The chemical problem on this target, a Uma2 family endonuclease from Sphingomonas (possibly just one domain), was to cover a mixed surface. A strand edge offered backbone hydrogen bonds, while the neighbouring helix presented nonpolar side chains interspersed with polar and charged ones. All structures and binding effects described here were inferred by computation, and none was observed experimentally.

Target sequence: MASGSDYPLTLLSVEEFLAITFGDQKAELDRGEIRMMAGAKLRHNRVMLNIQVALSARLRGTGCTPYGSDQGIRTLDRTVRYPDVSVLCGHDGPEDDDIRLLEDPRVIFEILSAGTTRTDLRVKLPE

Starting binder, an 82-residue minibinder: MSERERIRAARRAAREAGLPSDGRLIVVRVADNVADEENVELDVPVKADGGVQWFRLRFSRDSDDDDDDDDDEVEVEIIELD

Here is the predicted structure of the unmutated complex.
């Protein structure tokens, strides 16, 4: 639960969260609570970009596309995440161009600080 | 553990977790210094229209090609493991 200094004390719906403007900062919604995200280092952004570029080239024609960190993923009730890279399928047509939140990523990539994590593959249930 | 064993274990873990038959989410966590390690490889399954395709992501600090500044290059190949 957010403290109360910079965030609302009440839980937000997804619609209420999407209506908030955070300026140049990014935020996620975690079961109705706002979580502010810190800016990433250059090395983080380099890895993120390289993954997107490599996957885009190999996924072309498959119906799946890698998306960057501005693509919102709705997972659970009142939860919106912005993974560093997310691969989603079935959204190549123009009918989905106005969608802000997607719910069915096949793979997401999270770039983490090296001091706490090693590279691995994990399977997660929807959060 | 051999490379084949790691790949087989990753495939089994993904299958046991329901990938891709039940739509569970695969999460790949990548350290931001991954290129500092030699030849780090990660096998990633992607469920597509034709079934599951396995992609091998290869992270390297030095590319064989030095025509650009690619310290954190990622190479991807499609894996056909029978």

Every replacement was made in the binder and compared with the parent sequence, meaning the best design up to that point.

## Trial 1: position 37

Glu37 to Lys reversed the charge of a loop residue that formed a salt bridge with target Arg118. The change was predicted to be neutral, so the parent sequence stayed. Lys37 made no steady contact, which suggested that the bridge had contributed little, as is common for exposed ion pairs.

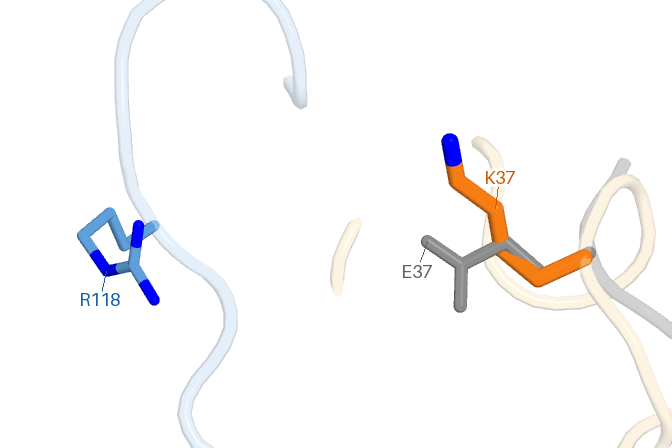
Glu37 to Lys near target Arg118, with the old side chain gray, the new one orange and target residues blue. The close-ups each come from a single predicted structure, whose polar contacts are dashed; the text goes by what most predictions agree on, which may be fewer bonds.

## Trial 2: positions 29, 34, 45 and 73

This trial combined Arg29 to Glu, Val34 to Gly, Pro45 to Val and Glu73 to Asp. Arg29, in the first strand, rested on target Leu112, while the other three only grazed target Val47, Val107 and Asn50, respectively. The variant underperformed badly in silico and was dropped. It had no reliable pose, and no single replacement could be blamed.

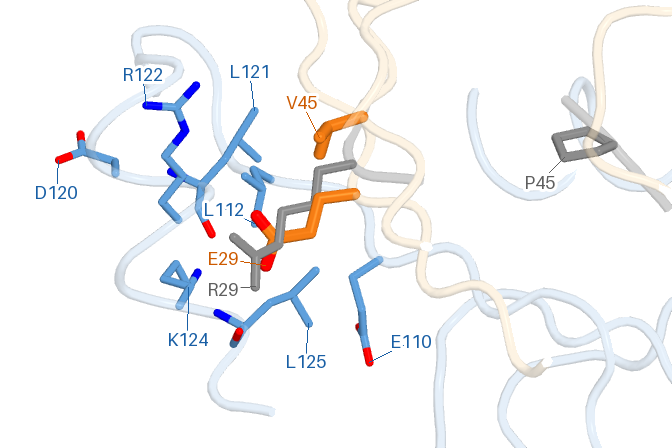
Arg29 to Glu and Pro45 to Val, with target residues including Glu110, Leu112 and Leu121.

## Trial 3: position 33

Asn33 to Asp put a charge on a loop residue lying against target Ala114. The prediction came out about level, and Asn33 was retained. Asp33 only brushed target Arg43 and Gly115, apparently gaining no useful ion pair.

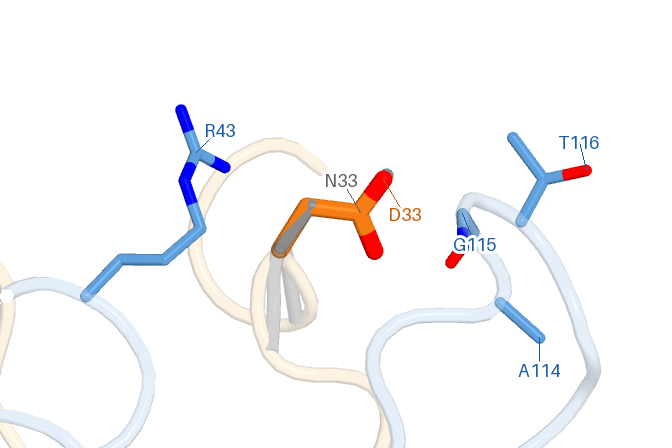
Asn33 to Asp beside target Arg43, Ala114 and Gly115.

## Trial 4: position 32

Asp32 to Leu altered the loop just after the first strand. Asp32 packed against target Arg43 and Leu112 and hydrogen-bonded to the backbones of target Leu112 and Ala114. The predicted effect was negative, and the variant was discarded. Its placement became uncertain, perhaps because leucine could neither accept a side-chain hydrogen bond nor complement the nearby arginine.

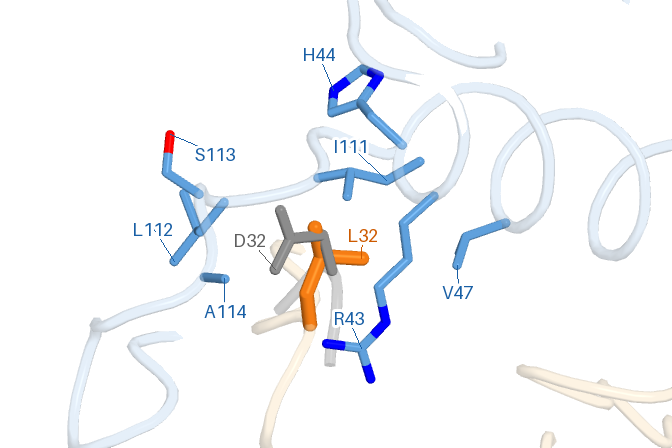
Asp32 to Leu among target Arg43, His44, Leu112 and Ala114.

## Trial 5: position 26

Ile26 to Phe changed a first-strand residue that paired with the backbones of target Arg106 and Ile108 and touched target Val107 and Val123. This variant outperformed the parent sequence in silico and replaced it.

Phe26 kept the Val107 contact and the Ile108 pairing. Elsewhere, binder Val34 settled onto target Val47, and binder Lys47 onto target Arg106, although other contacts were lost. Position 26 itself gained no partner, so the benefit may have come from a subtle reseating of the binder.

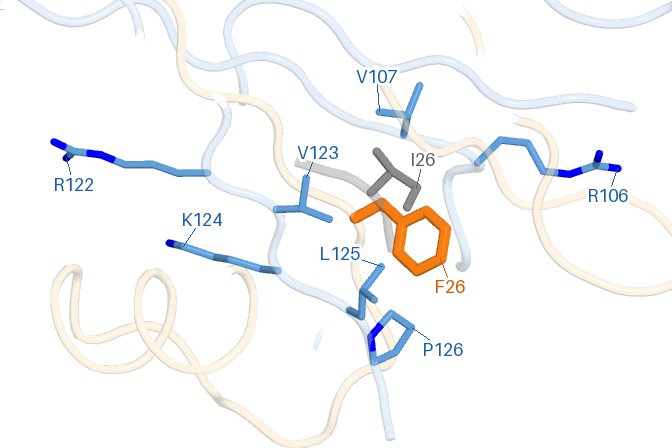
Ile26 to Phe with target Arg106, Val107 and Val123.

## Trial 6: position 18

Gly18 to Asp added a side chain in the loop after the binder's helix, where glycine just reached target Arg81. The variant came out behind in the prediction and was set aside. Asp18 found no lasting partner. Glycine allows backbone angles that are harder for other residues, and this turn may have needed them.

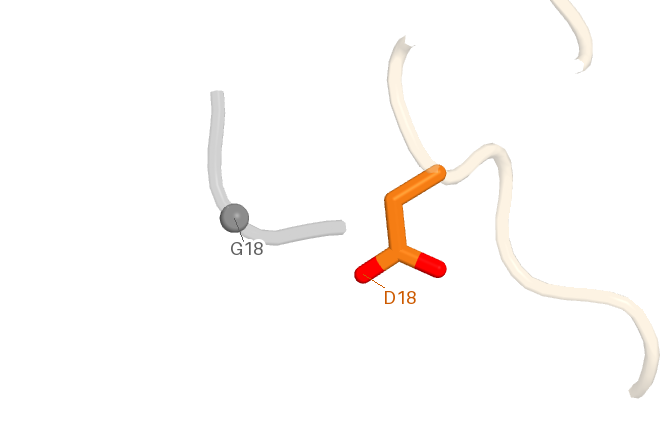
Gly18 to Asp, with the old binder overlaid on the new pose and no target residue near enough to draw.

## Trial 7: position 34

Val34 to Tyr enlarged the loop residue resting on target Val47. The result was a poorer predicted binder, which was not kept. Tyr34 still touched Val47, but the pose shifted. Despite some new contacts, binder Val30 left target Ile111 and binder Val44 left target Phe109, so the ring probably disturbed the packing further in.

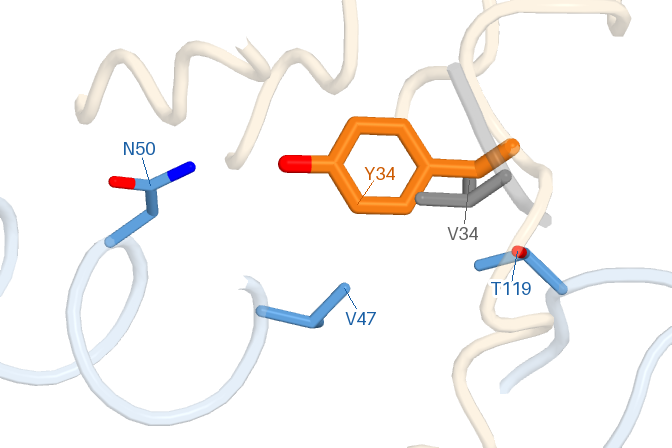
Val34 to Tyr near target Val47, Asn50 and Thr119.

## Trial 8: position 34

Val34 to Gln placed a polar amide at the same contact with target Val47. It was predicted to be strongly deleterious, and valine stayed. No dependable pose emerged. Taken with the tyrosine result, this suggested that the spot suited a compact, nonpolar side chain.

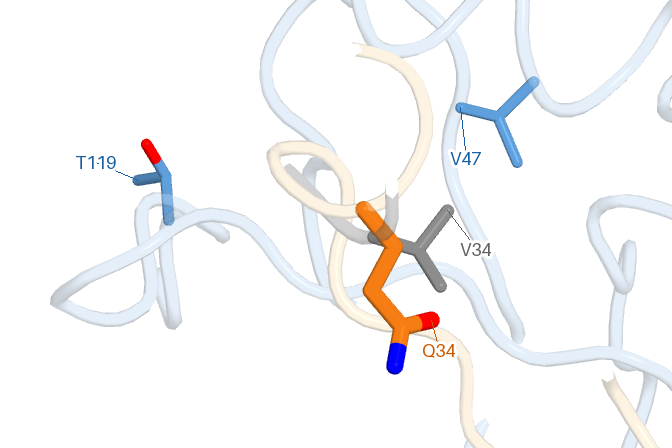
Val34 to Gln near target Val47 and Thr119.

## Trial 9: position 46

Val46 to Leu lengthened a second-strand side chain that lay against target Val107. The predicted effect was negligible, leaving the parent sequence in place. Leu46 touched target Val87 and Arg106 instead, seemingly an even trade.

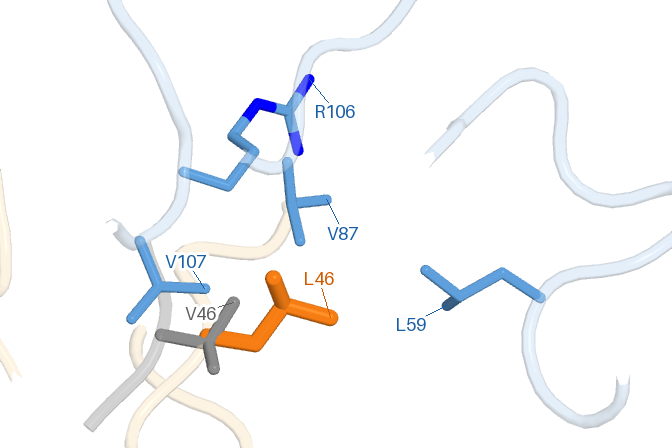
Val46 to Leu among target Leu59, Val87, Arg106 and Val107.

## Trial 10: positions 9, 23, 24 and 32

Ala9 to Glu, Gly23 to Pro, Arg24 to Asp and Asp32 to Met were made together. Ala9 had no steady contact, Gly23 skimmed the target's C-terminal residues, and Arg24 leaned on target Pro126. Asp32 held its backbone bonds and packed against target Arg43, His44, Leu112 and Ser113.

The combination fell far behind in the prediction and was rejected. It could not be placed with confidence. Losing Asp32 was a plausible cause given trial 4, though the other replacements may also have mattered.

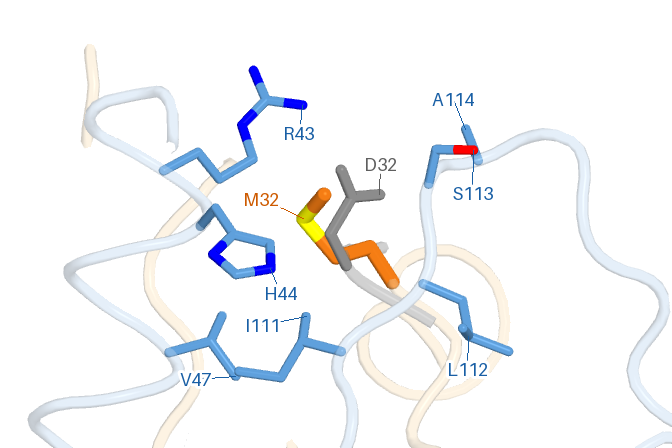
Asp32 to Met with target Arg43, His44, Leu112 and Ser113.

## Trial 11: positions 11, 24, 26 and 44

The replacements were Arg11 to Val, Arg24 to Phe, Phe26 to Leu and Val44 to Asn. Arg11 and Arg24 lay by the target's C-terminus, Phe26 touched target Val107 and paired with target Ile108, and Val44 sat on target Phe109.

This was a much poorer predicted binder and went no further. The pose was unresolved. An amide against Phe109 could have been costly to bury, but that effect was not isolated.

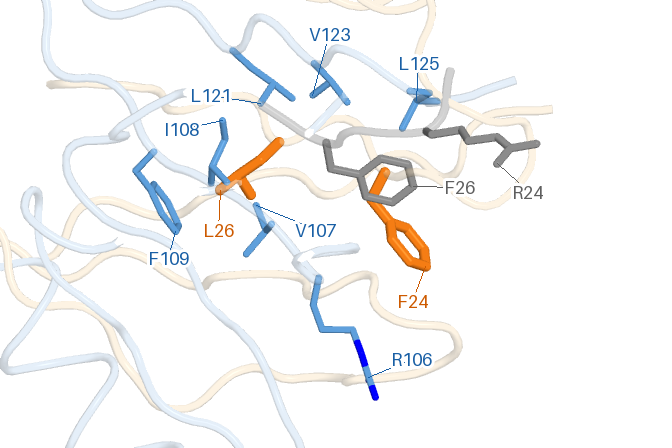
Phe26 to Leu and Arg24 to Phe, with target residues including Val107, Ile108 and Leu125.

## Trial 12: positions 9, 16, 17 and 46

Ala9 to Glu, Glu16 to Asp and Ala17 to Leu changed helix residues with no steady target contact, while Val46 to Leu revisited the residue on target Val107. Together they were predicted to be beneficial, and all four entered the parent sequence.

Leu17 packed against target Glu110 and made a backbone hydrogen bond to target Arg81. Leu46 met target Arg106, while Glu9 and Asp16 remained unengaged. The pose also shifted, bringing binder Leu57 onto target Ile51 and binder Val76 onto target Leu55. Since Leu46 alone had been neutral, the longer reach of Leu17 was an appealing explanation, though never tested separately.

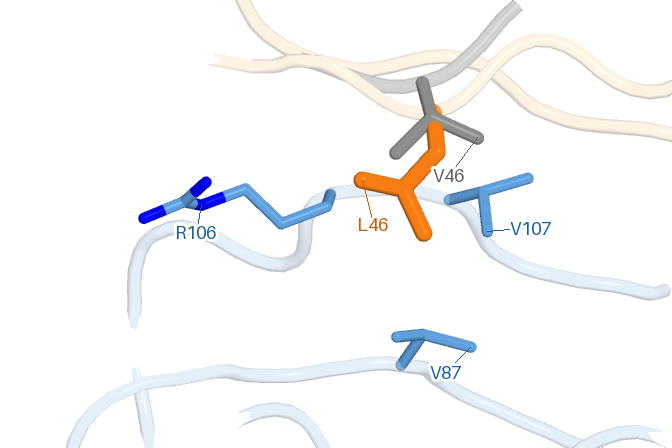
Val46 to Leu beside target Val87, Arg106 and Val107.

## Trial 13: position 44

Val44 to Phe enlarged the second-strand residue touching target Phe109. The variant came out ahead in the prediction and became the parent sequence.

Phe44 contacted target Leu55, Val107 and Phe109, spanning the target's helix and strand. As the pose adjusted, binder Phe26 regained its backbone pairing with target Arg106, while binder Asp36 lost its salt bridge to target Arg43. The ring probably filled nonpolar space that valine had left open.

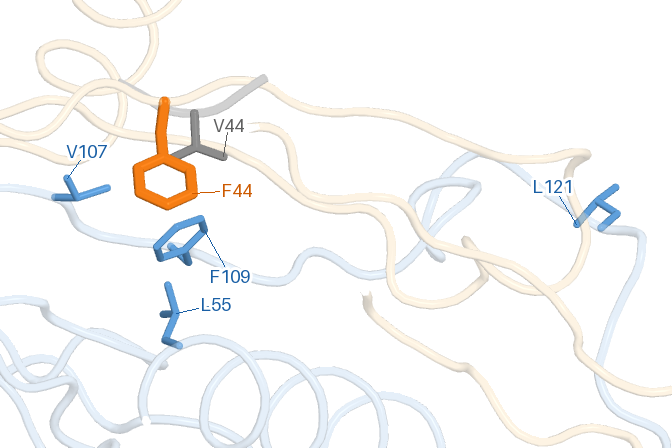
Val44 to Phe among target Leu55, Val107, Phe109 and Leu121.

## Trial 14: position 55

Phe55 to Trp widened a third-strand ring lying against target Arg58. The predicted effect was positive, and Trp55 was carried forward.

The indole covered both target Arg58 and Leu59. Binder Val30 also gained target Ile51, and binder Leu57 gained target Leu55, although a few fourth-strand contacts were lost. The broader ring likely suited a surface formed by leucine and the long side chain of arginine.

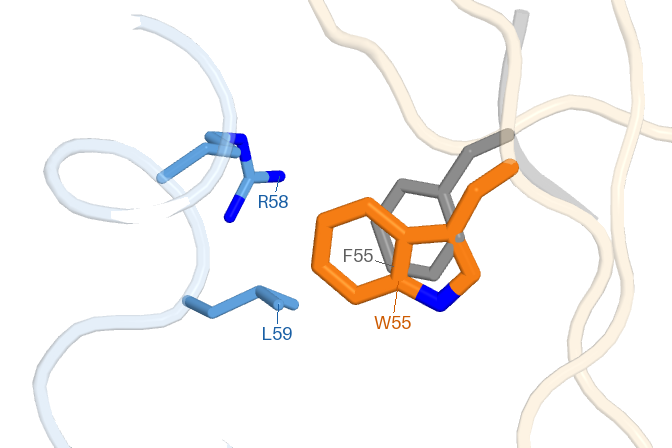
Phe55 to Trp against target Arg58 and Leu59.

## Trial 15: position 30

Val30 to Ile added one carbon to a first-strand residue that touched target Ile51 and Ile111 and paired with the backbones of target Glu110 and Leu112. It underperformed in silico, so valine was kept. Ile30 preserved the pairing but traded both isoleucines for target Phe109, and binder Leu57 lost target Leu55. The space seemed already well filled by valine.

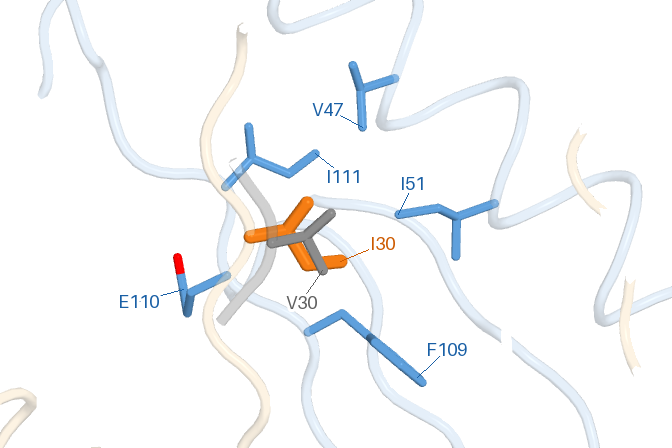
Val30 to Ile among target Val47, Ile51, Phe109 and Ile111.

## Trial 16: position 31

Ala31 to Ser added a hydroxyl at the end of the first strand, where alanine lightly touched target Val47 and Leu112. This was predicted to be deleterious and was not adopted. Ser31 merely grazed target Ile111, Leu112 and Ala114, while binder Leu57 and Val74 lost packing on the target helix. The hydroxyl may have given up water without finding a hydrogen-bond partner.

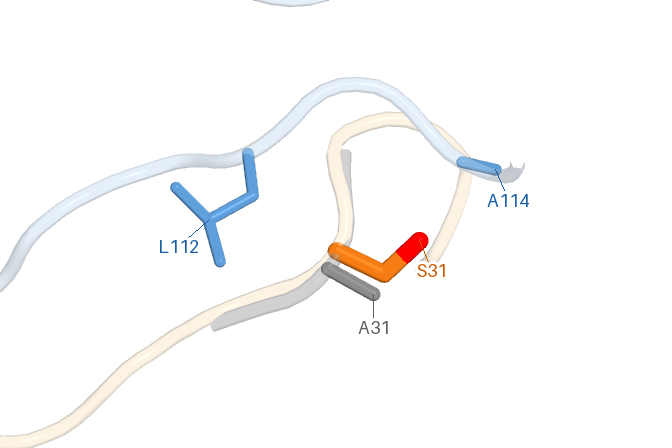
Ala31 to Ser beside target Leu112 and Ala114.

## Trial 17: position 18

Gly18 to Asp was tried on the current parent sequence, where glycine lay just within reach of target Thr75, Leu76 and Arg81. The predicted effect was strongly negative, and Gly18 remained.

Asp18 formed salt bridges with target Arg31 and Arg81 but also approached the like charge of target Asp30. The pose shifted, separating binder Pro20 from target Leu76 and binder Val30 from target Ile51. Aspartate had now lost ground with and without salt bridges, consistent with a turn that preferred glycine. Repulsion and lost packing may have added to the cost here.

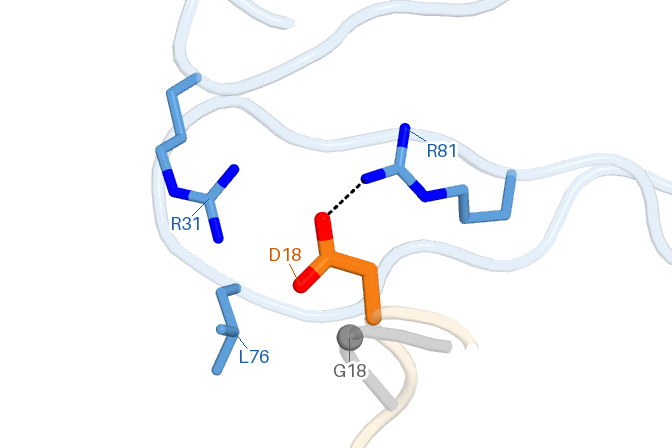
Gly18 to Asp with target Arg31, Leu76 and Arg81.

## Trial 18: positions 17, 32, 44 and 59

This trial joined Leu17 to Phe, Asp32 to Asn, Phe44 to Leu and Phe59 to Ala. Leu17 engaged target Arg81 and Glu110, and Asp32 lay against target Arg43, Leu112 and Ser113. Phe44 touched target Leu55, Val107 and Phe109, and Phe59 covered target Ile51.

The variant underperformed by a wide margin in silico and was discarded. No credible pose was found. Removing two interface rings and a charge could account for that, but their shares were unknown.

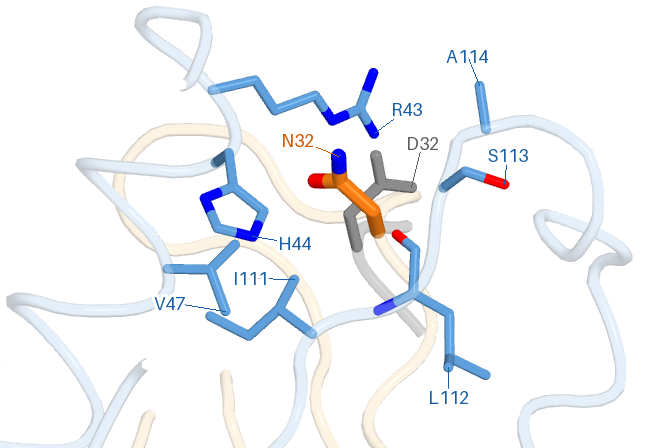
Asp32 to Asn among target Arg43, His44, Leu112 and Ser113.

## What this target wanted

The best design came from trial 14 and was a far better predicted binder than the start, with a confidently modelled interface. It carried Ala9 to Glu, Glu16 to Asp, Ala17 to Leu, Ile26 to Phe, Val44 to Phe, Val46 to Leu and Phe55 to Trp.

Final sequence: MSERERIREARRAARDLGLPSDGRLFVVRVADNVADEENVELDFPLKADGGVQWWRLRFSRDSDDDDDDDDDEVEVEIIELD

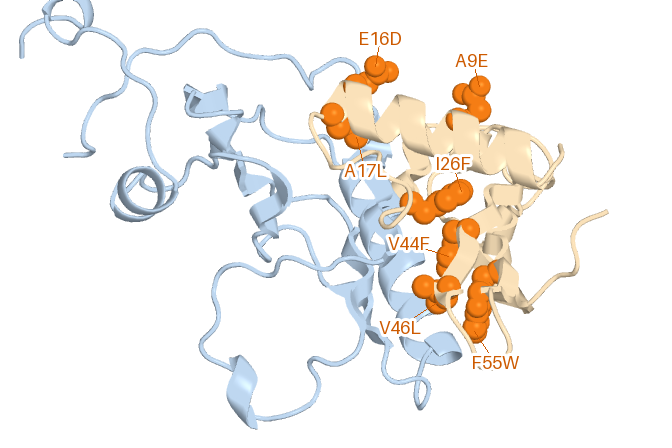
The final complex, with the target pale blue, the binder pale orange and side chains that differ from the start as orange spheres.

The predictions favored a binder strand paired along the target's edge, with binder Phe26, Val28, Val30 and the adjoining Asp32 bonded to the backbones of target Arg106, Ile108, Glu110 and Leu112. Beside it, they favored nonpolar cover for target Ile51, Ala54, Leu55, Leu59, Val107 and Phe109, supplied by binder Phe44, Trp55, Leu57, Phe59, Val74 and Val76. Binder Leu17, Leu19 and Pro20 extended the interface toward target Leu76 and Arg81.

Side-chain size had to suit each position. The predictions preferred larger aromatic residues at binder positions 26, 44 and 55, but compact valine at 30 and 34, alanine at 31, glycine at 18 and aspartate at 32. They disfavored extra bulk at 30 and 34, polar groups at 31 and 34, and leucine at 32. Peripheral salt bridges appeared to matter less than packing, since removing one at position 37 was neutral and adding them at position 18 came with a large predicted loss.